The target is a TPM domain-containing protein from Bacteroidota, possibly a single domain of a longer chain.

Target sequence: MPTARNFFDQTEQHMLIEAIAQAELETSGEIRLHIENFCFGNEIKRSEKVFTKLNMHKTKERNGVLIYIATFSKKIAVVGDEGIHQKLGNEFWQKLVNELIKDFRENRKAPALAKCILACGEQLGKFFPIKSDDENELTNTISF

The binder is a minibinder of 89 residues, starting from this sequence: VTKFTEEEIREFLELFLDFLEQMRELEEDERDGDDDDGPRGYVVAFDWDGDREARIRWTNDDDYDDDLDDIEKFLNFFISMLYKLLFID

Modelled complex:
């Protein structure tokens, strides 16, 4: 049974962790992947709650990005905070989700998430480059 | 002959306990109300196994209606799995 903790095998988890680390290398922004089993009802509201529970709203530039997955509910959400959305606009998010949906439905879930993470990181690096006084996140892990 | 391995049974029990905890969290969130500190940007959301179109929304829009059917769906899943676990052959 595909639970949140075994939805991706260890190779796939390493791919995703490395994608997060790569995406955050040159930005003050934060990217997190949260995977849980169930989302009751509205995945938009749940992902916003998770965003807050992970303290992602506390970035200086409001530039956090959460990728939320509910495995048994088969729901996914990508949350971009105010700072990053003001830079990117709707066309970026629409393109991002269209590619993600296609690959998820074709069972290429880990590569699709890695592409999504790296796409967000590229934009974060462009608009929110790391400053000399920004210290690194020490650990970029998947939240469960 | 058992239809499920010990590992499968353990995974099922862990999943069911998590389902109960997430239901408790949902009830807790409703009592606390919404936090004003949440994200103030956009959410892109979709069901990867469903027919629904992807949704892009500004946070704090209050309008999705497909709630609660998921709870009943998952209860039926757990009942079905419990029935299968009780079946020996």
């Amino acid at each position: 049974m595909p639970t949140a903790r075994n939805f991706f095998d260890q190779t796939e988890q390493h791919m995703l962790i490395e994608a997060i680390a790569q995406a955050e290398l040159e930005t003050s922004g934060e990217i997190r992947l949260h995977i849980e089993n169930f989302c009751f009802g509205n995945e938009i509201k749940r992902s916003e709650k998770v965003f807050t529970k992970l303290n992602m709203h506390k970035t200086k530039e409001r530039n956090g990005v959460l990728i939320y997955i509910a495995t048994f509910s088969k729901k996914i959400a990508v949350v971009g905070d105010e700072g990053i959305h003001q830079k990117l606009g709707n066309e970026f998010w629409q393109k991002l989700v269209n590619e993600l949906i296609k690959d998820f439905r074709e069972n290429r879930k880990a590569p699709a998430l890695a592409k999504c993470i790296l796409a967000c990181g590229e934009q974060l690096g462009k608009f929110f480059p790391i400053k000399s006084d920004d210290e690194n996140e020490l650990t970029n892990t998947i939240s469960f | 002959v058992t239809k499920f391995t010990e590992e499968e049974i353990r995974e099922f029990l862990e999943l069911f306990l998590d389902f109960l905890e997430q239901m408790r969290e949902l009830e807790e969130d409703e009592r606390d109300g919404d936090d004003d500190d949440g994200p103030r940007g956009y959410v892109v959301a979709f069901d990867w196994d469903g027919d629904r179109e992807a949704r892009i929304r500004w946070t704090n829009d209050d309008d999705y209606d497909d709630d609660l059917d998921d709870i009943e769906k998952f209860l039926n899943f757990f009942i079905s799995m419990l029935y299968k676990l009780l079946f020996i052959d």

The site centers on the target's strand from Lys74 to Gly80, which pairs with the binder's first strand. Nearby, a target helix presents Trp93, Val97 and Ile101, while a target loop offers Phe38 and Phe40 to the binder's helices. The structures are modeled, so read every effect on binding as a prediction rather than a measurement.

Each design is compared with the reference, the best design so far. Mutated residues always belong to the binder, and the partners they touch belong to the target.

The first design is Glu8→Pro/Glu25→Lys/Asn60→Asp/Phe77→His. Glu25 forms a salt bridge with Arg46, while the others make little or no contact. It ranks worse, and no reliable binding pose emerges. Lysine may be repelled by Arg46, and proline may disturb the first helix.

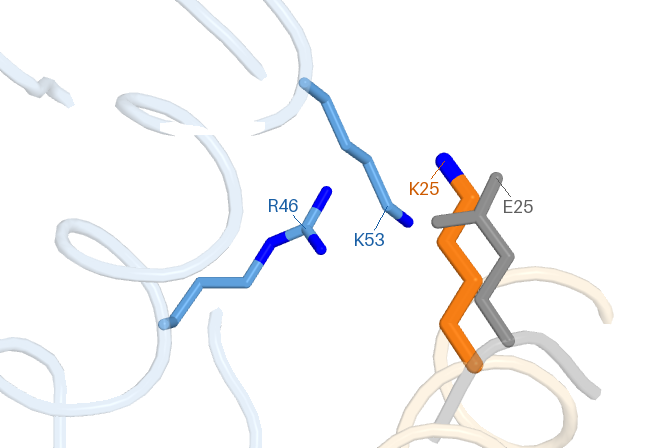
Glu25→Lys beside the target's Arg46 and Lys53, with the old side chain gray, the new one orange and target residues blue. The close-ups each come from a single predicted structure, whose polar contacts are dashed; a bond that most other predictions lack is treated as absent in the text.

In Phe19→Ile/Asp47→His/Ala54→Tyr/Asp66→Ser, Phe19 starts against Phe38 and Phe40, Asp47 near Glu43, and Ala54 against Val97; Asp66 only grazes Gly41. This is a poorer predicted binder. Its placement is uncertain, so lost aromatic packing at 19 and crowding at 54 are only possibilities.

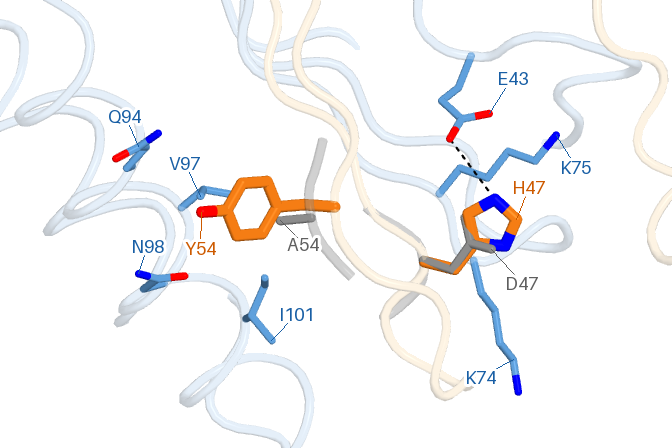
Asp47→His and Ala54→Tyr, with the target's Glu43, Lys74, Lys75, Val97 and Ile101.

Next comes Asp34→His/Val43→Met/Trp48→Leu/Gly50→Tyr. Asp34 has no lasting partner, Val43 touches Ile44 and Val79, and Gly50's backbone bonds to Arg105. Trp48 nestles among residues including Phe7, Ile69, Ile76, Phe104 and Lys109. The predicted effect is roughly neutral, and the reference stays. Leu48 covers less of the site, but Tyr50 lies against Phe104, Arg105 and Lys109 and may compensate.

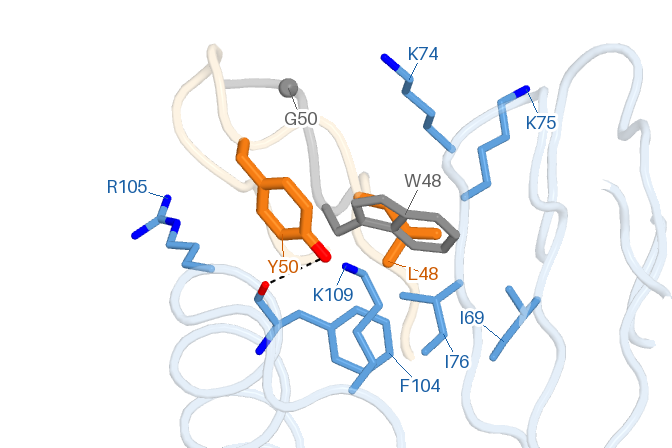
Trp48→Leu and Gly50→Tyr, with the target's Ile69, Ile76, Phe104, Arg105 and Lys109.

Gln22→Arg/Pro39→Arg replaces a glutamine that touches Phe38 and Phe40, hydrogen-bonding to the former's backbone, and a proline resting on Glu48, Phe51 and Val79. The design ranks better and becomes the reference. Arg22 still lies against both phenylalanines, while Arg39 hydrogen-bonds to Thr52 and reaches His57 and Arg62. Each arginine sits near a positive target residue, so reach and packing seem likelier explanations than charge.

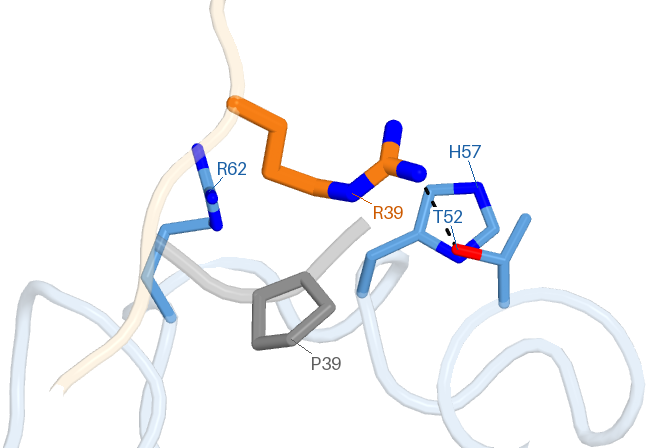
Pro39→Arg with the target's Thr52, His57 and Arg62, the old binder superimposed on the new pose.

Gly38→Pro/Ile56→Val changes a loop glycine without a steady partner and an isoleucine touching Gln94 and Val97. The predicted effect is negative. Val56 loses Val97 and only brushes Gln94, suggesting that it is too short, although Pro38 could also constrain the loop unfavorably.

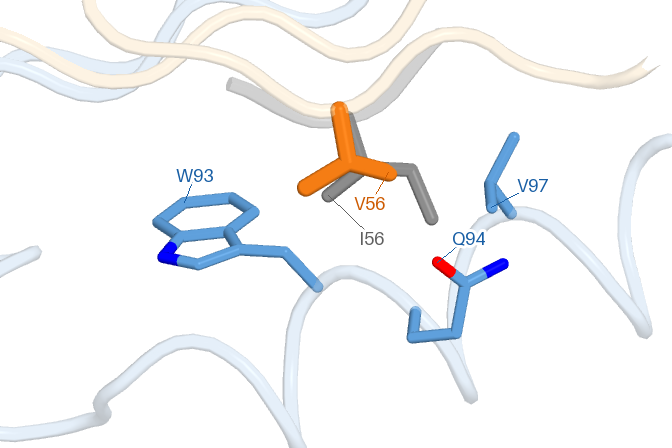
Ile56→Val beside the target's Trp93, Gln94 and Val97.

Asp18→Arg/Phe19→Met/Arg40→Asn/Asp70→Thr alters several contacts at once. Asp18 hydrogen-bonds to Asn37, Phe19 meets Phe38 and Phe40, and Arg40 and Asp70 form salt bridges with Glu82 and Lys75, respectively. The result is a far poorer predicted binder with no dependable pose. Removing complementary charges along with an aromatic ring plausibly adds up.

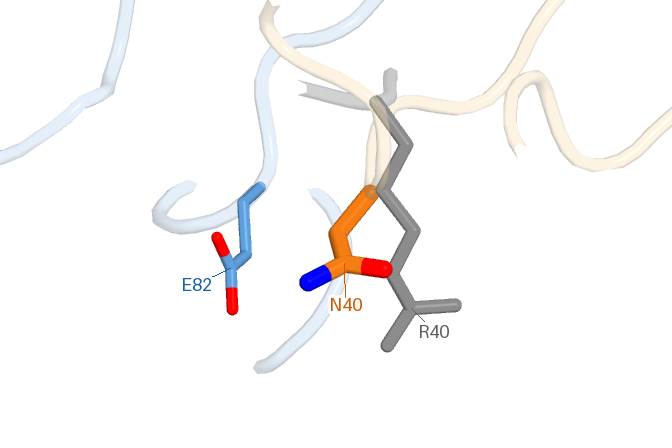
Arg40→Asn beside the target's Glu82.

Consider Asp34→Glu/Gly41→Leu/Val44→Ala/Asp47→Ser. Asp34 is free and Gly41 scarcely meets the target. Val44 pairs with Val78 and touches Trp93 and Val97, while Asp47 sits near the like-charged Glu43. This is a better predicted binder, and all four mutations carry forward. Leu41 now packs against Glu48, Phe51, Val79 and Asp81, Ala44 preserves the strand pairing, and Ser47 hydrogen-bonds to Lys74's backbone. Filling space and removing repulsion probably help, though neither is tested alone.

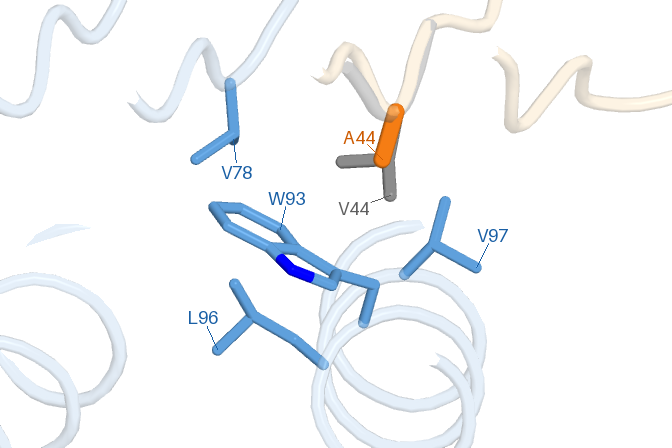
Val44→Ala, with the target's Val78, Trp93, Leu96 and Val97.

In Asp18→Asn/Glu25→Gln/Tyr42→Ser/Asp70→Glu, Asp18 initially bonds to Asn37, Asp70 to Ser73, and Glu25 to Arg46 and Lys53. Tyr42 lies against His85 and Trp93 and hydrogen-bonds to Asn90. The design ranks worse. Positions 18 and 70 keep their hydrogen bonds, but Gln25 loses the salt bridges, and Ser42, though bonded to His85, misses Trp93 and Asn90. Either loss could be responsible.

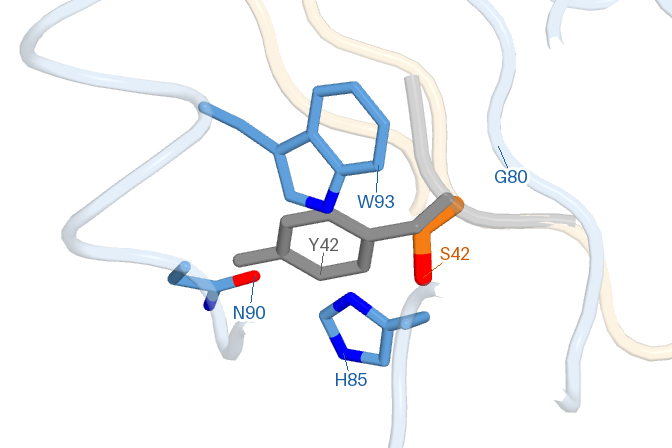
Tyr42→Ser, with the target's Gly80, His85, Asn90 and Trp93.

Arg22→Asn/Leu41→Ala shortens the arginine lying on Phe40 and Arg46 and the leucine beside Phe51 and Val79. The predicted effect is strongly negative. Asn22 touches Phe38 and Phe40 but not Arg46, while Ala41 hardly reaches its neighbors. The vacated space at 41 is a likely cause, though position 22 may contribute.

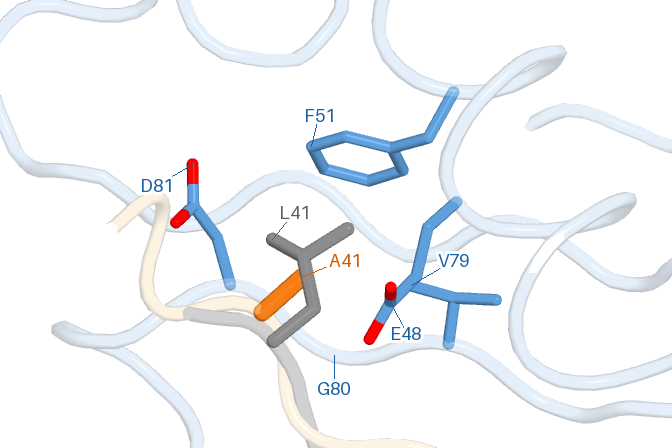
Leu41→Ala, with the target's Glu48, Phe51, Val79, Gly80 and Asp81.

Arg22→Asp/Arg40→Asn/Leu41→His/Tyr42→Met changes the same two residues, plus the arginine paired with Glu82 and the tyrosine bonded to Asn90. It ranks far worse. Asp22 retains only Phe40, Asn40 loses the salt bridge, and Met42 lacks the Asn90 bond. His41 still touches Phe51 and Val79, but its polar ring may suit them less well than leucine.

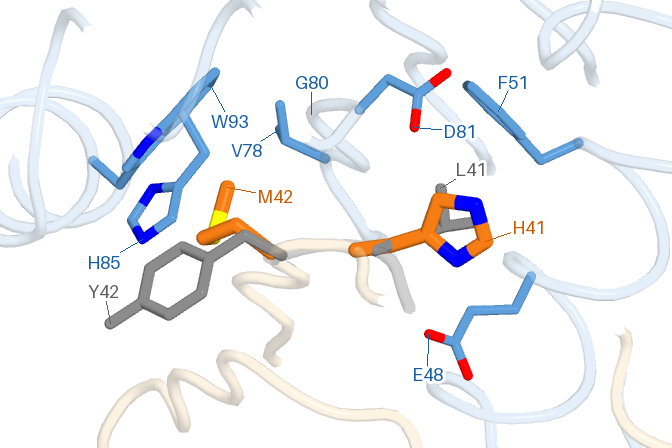
Leu41→His and Tyr42→Met, with the target's Phe51, Gly80, Asp81, His85 and Trp93.

Arg22→Glu/Asp49→Glu reverses the charge beside Arg46 and lengthens an aspartate that forms a salt bridge with Lys74. The design is a poorer predicted binder. Glu49 keeps its bridge and Glu22 gains one with Arg46, but Glu22 also approaches the target's acidic Glu36, and the binder's Asp29 loses Lys49. A new salt bridge apparently need not outweigh changes around it.

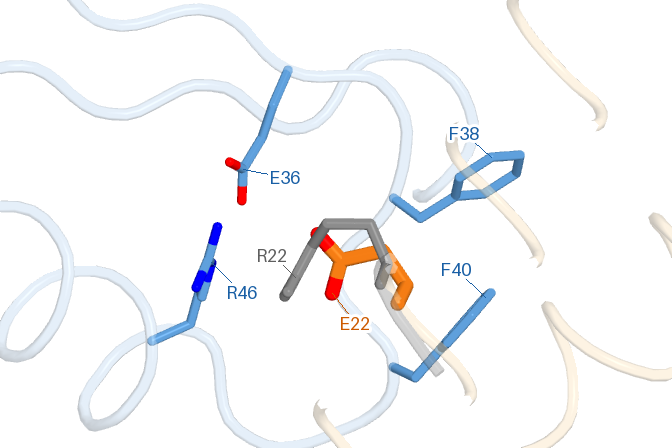
Arg22→Glu among the target's Glu36, Phe38, Phe40 and Arg46.

The next design is Asp29→Glu/Phe46→Ala/Arg55→Asp/Thr59→Ser. Asp29 pairs with Lys49, and Phe46 sits among Ile76, Val97, Leu100, Ile101 and Phe104. Arg55 engages Asn42, Glu43 and Ile44, while Thr59 meets Ile44 and Glu48. The predicted effect is negative. Glu29 adds a bridge to Arg46, but Ala46 keeps only Ile101 and its backbone pairing, Asp55 disengages, and Ser59 makes little contact. Lost hydrophobic burial and charge pairing probably dominate.

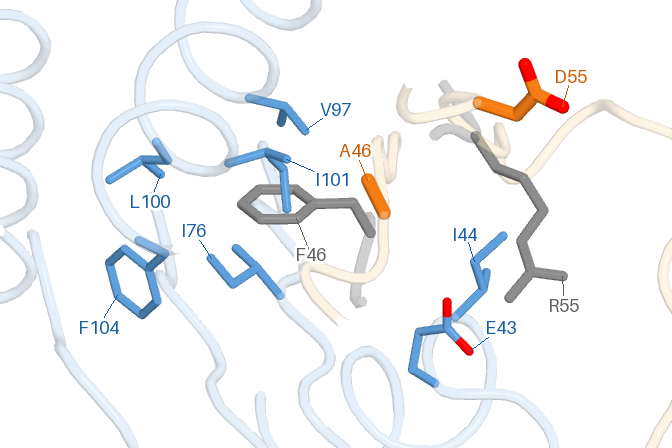
Phe46→Ala and Arg55→Asp, with the target's Glu43, Ile44, Ile76, Val97, Leu100, Ile101 and Phe104.

With Arg52→Asp/Trp58→Leu, the original arginine forms a salt bridge with Glu43 and the tryptophan rests on Glu82 and His85. This design ranks worse. Asp52 makes only a backbone hydrogen bond to Arg105, and Leu58 finds no steady partner. The binder's Arg40 and Tyr42 also lose contacts, suggesting that the tryptophan helps support them.

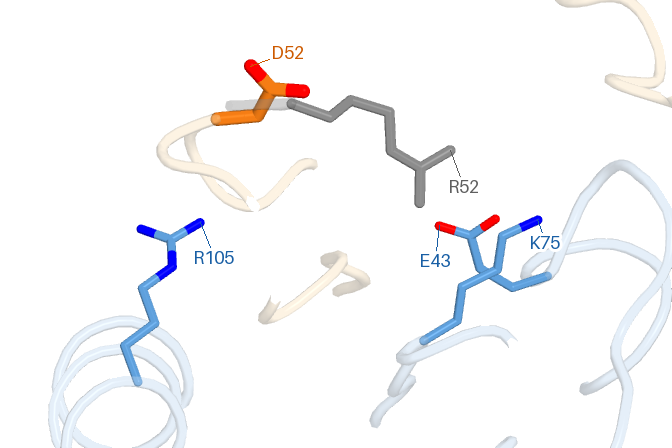
Arg52→Asp, with the target's Glu43, Lys75 and Arg105.

Arg22→Glu/Arg39→Ala/Tyr42→Leu/Val43→Ala revisits the arginine beside Arg46 and the tyrosine bonded to Asn90. Of the others, Arg39 touches Arg62, and Val43 touches Ile44 and Val79. The outcome is a poorer predicted binder. Glu22 again lies between Arg46 and Glu36, Ala39 has little contact, Leu42 loses the Asn90 bond, and Ala43 loses Val79. The cost may be spread across these positions.

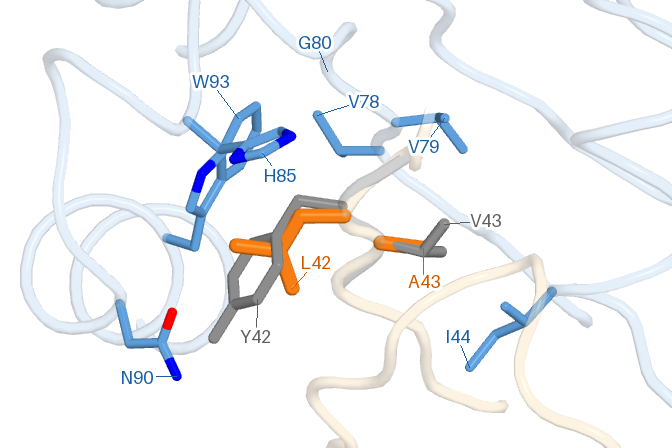
Tyr42→Leu and Val43→Ala, with the target's Ile44, Val79, His85, Asn90 and Trp93.

Phe46→Val/Arg52→Asp/Trp58→Leu/Phe74→Trp again removes the Glu43 bridge at 52 and the ring on Glu82 and His85 at 58. Phe46 starts in its hydrophobic pocket, and the binder's Phe74 against Phe38 and Phe72. The predicted effect is negative. Trp74 keeps both partners, whereas Val46 packs only against Val97 and Ile101. Because the mutations at 52 and 58 already rank worse as a pair, valine's share is unclear.

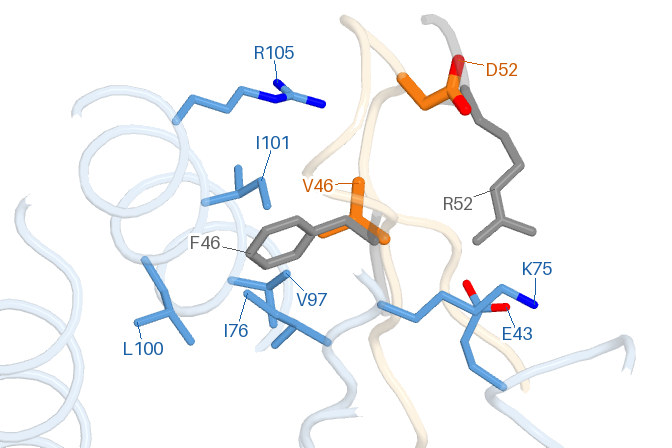
Phe46→Val and Arg52→Asp, with the target's Glu43, Ile76, Val97, Leu100, Ile101 and Arg105.

Asp67→Pro/Phe74→Ala replaces an aspartate whose backbone bonds to Gly41 and the phenylalanine touching Phe38 and Phe72. The design ranks better and becomes the reference. Pro67 packs against Phe40, while Ala74 retains only Phe38. Proline may add nonpolar contact and steady the start of the second helix; the contacts do not show why alanine would help.

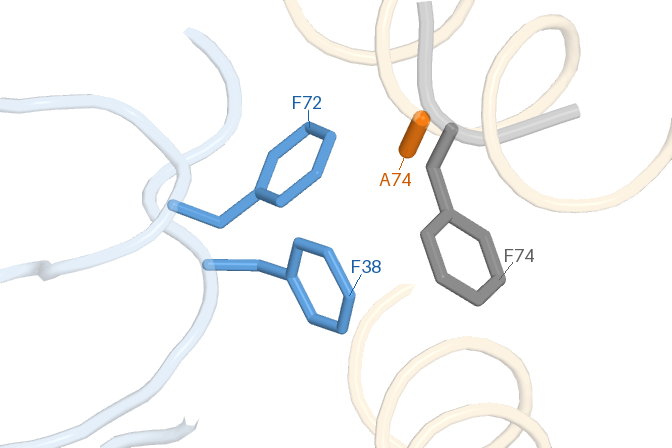
Phe74→Ala beside the target's Phe38 and Phe72.

This design is the best overall, a far better predicted binder than the start, with a confidently modeled interface. It carries Gln22→Arg/Asp34→Glu/Pro39→Arg/Gly41→Leu/Val44→Ala/Asp47→Ser/Asp67→Pro/Phe74→Ala.

Final sequence: VTKFTEEEIREFLELFLDFLERMRELEEDERDGEDDDGRRLYVAAFSWDGDREARIRWTNDDDYDDPLDDIEKALNFFISMLYKLLFID

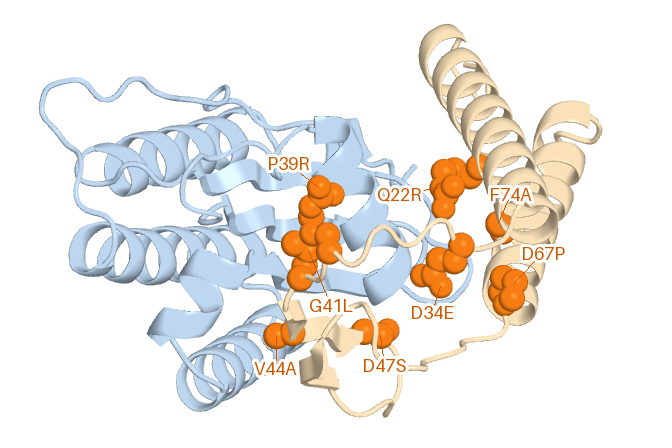
The final complex, with the target pale blue, the binder pale orange and side chains that differ from the start as orange spheres.

For this target, the predictions favor a binder strand paired with the target's Ile76, Val78 and Gly80. Along and beside that strand, they favor leucine at binder position 41 against Phe51 and Val79, tyrosine at 42 reaching Trp93 and Asn90, and phenylalanine at 46 filling the hydrophobic pocket. Small residues suffice at 44 and 47, while Trp48, Ile56 and Trp58 extend the packing. The target's Phe38 and Phe40 are well served by the binder's Phe19, a long arginine at 22 and proline at 67.

Around these contacts, the favored binder charges are acidic at 25 for Arg46 and Lys53, basic at 40 for Glu82, and basic at 52 and 55 for Glu43. The predictions argue against removing those charges, placing an acid at 22, or shrinking the side chains at 41, 42, 46, 56 and 58. Since the mutations always come in groups, these preferences are better supported in combination than individually.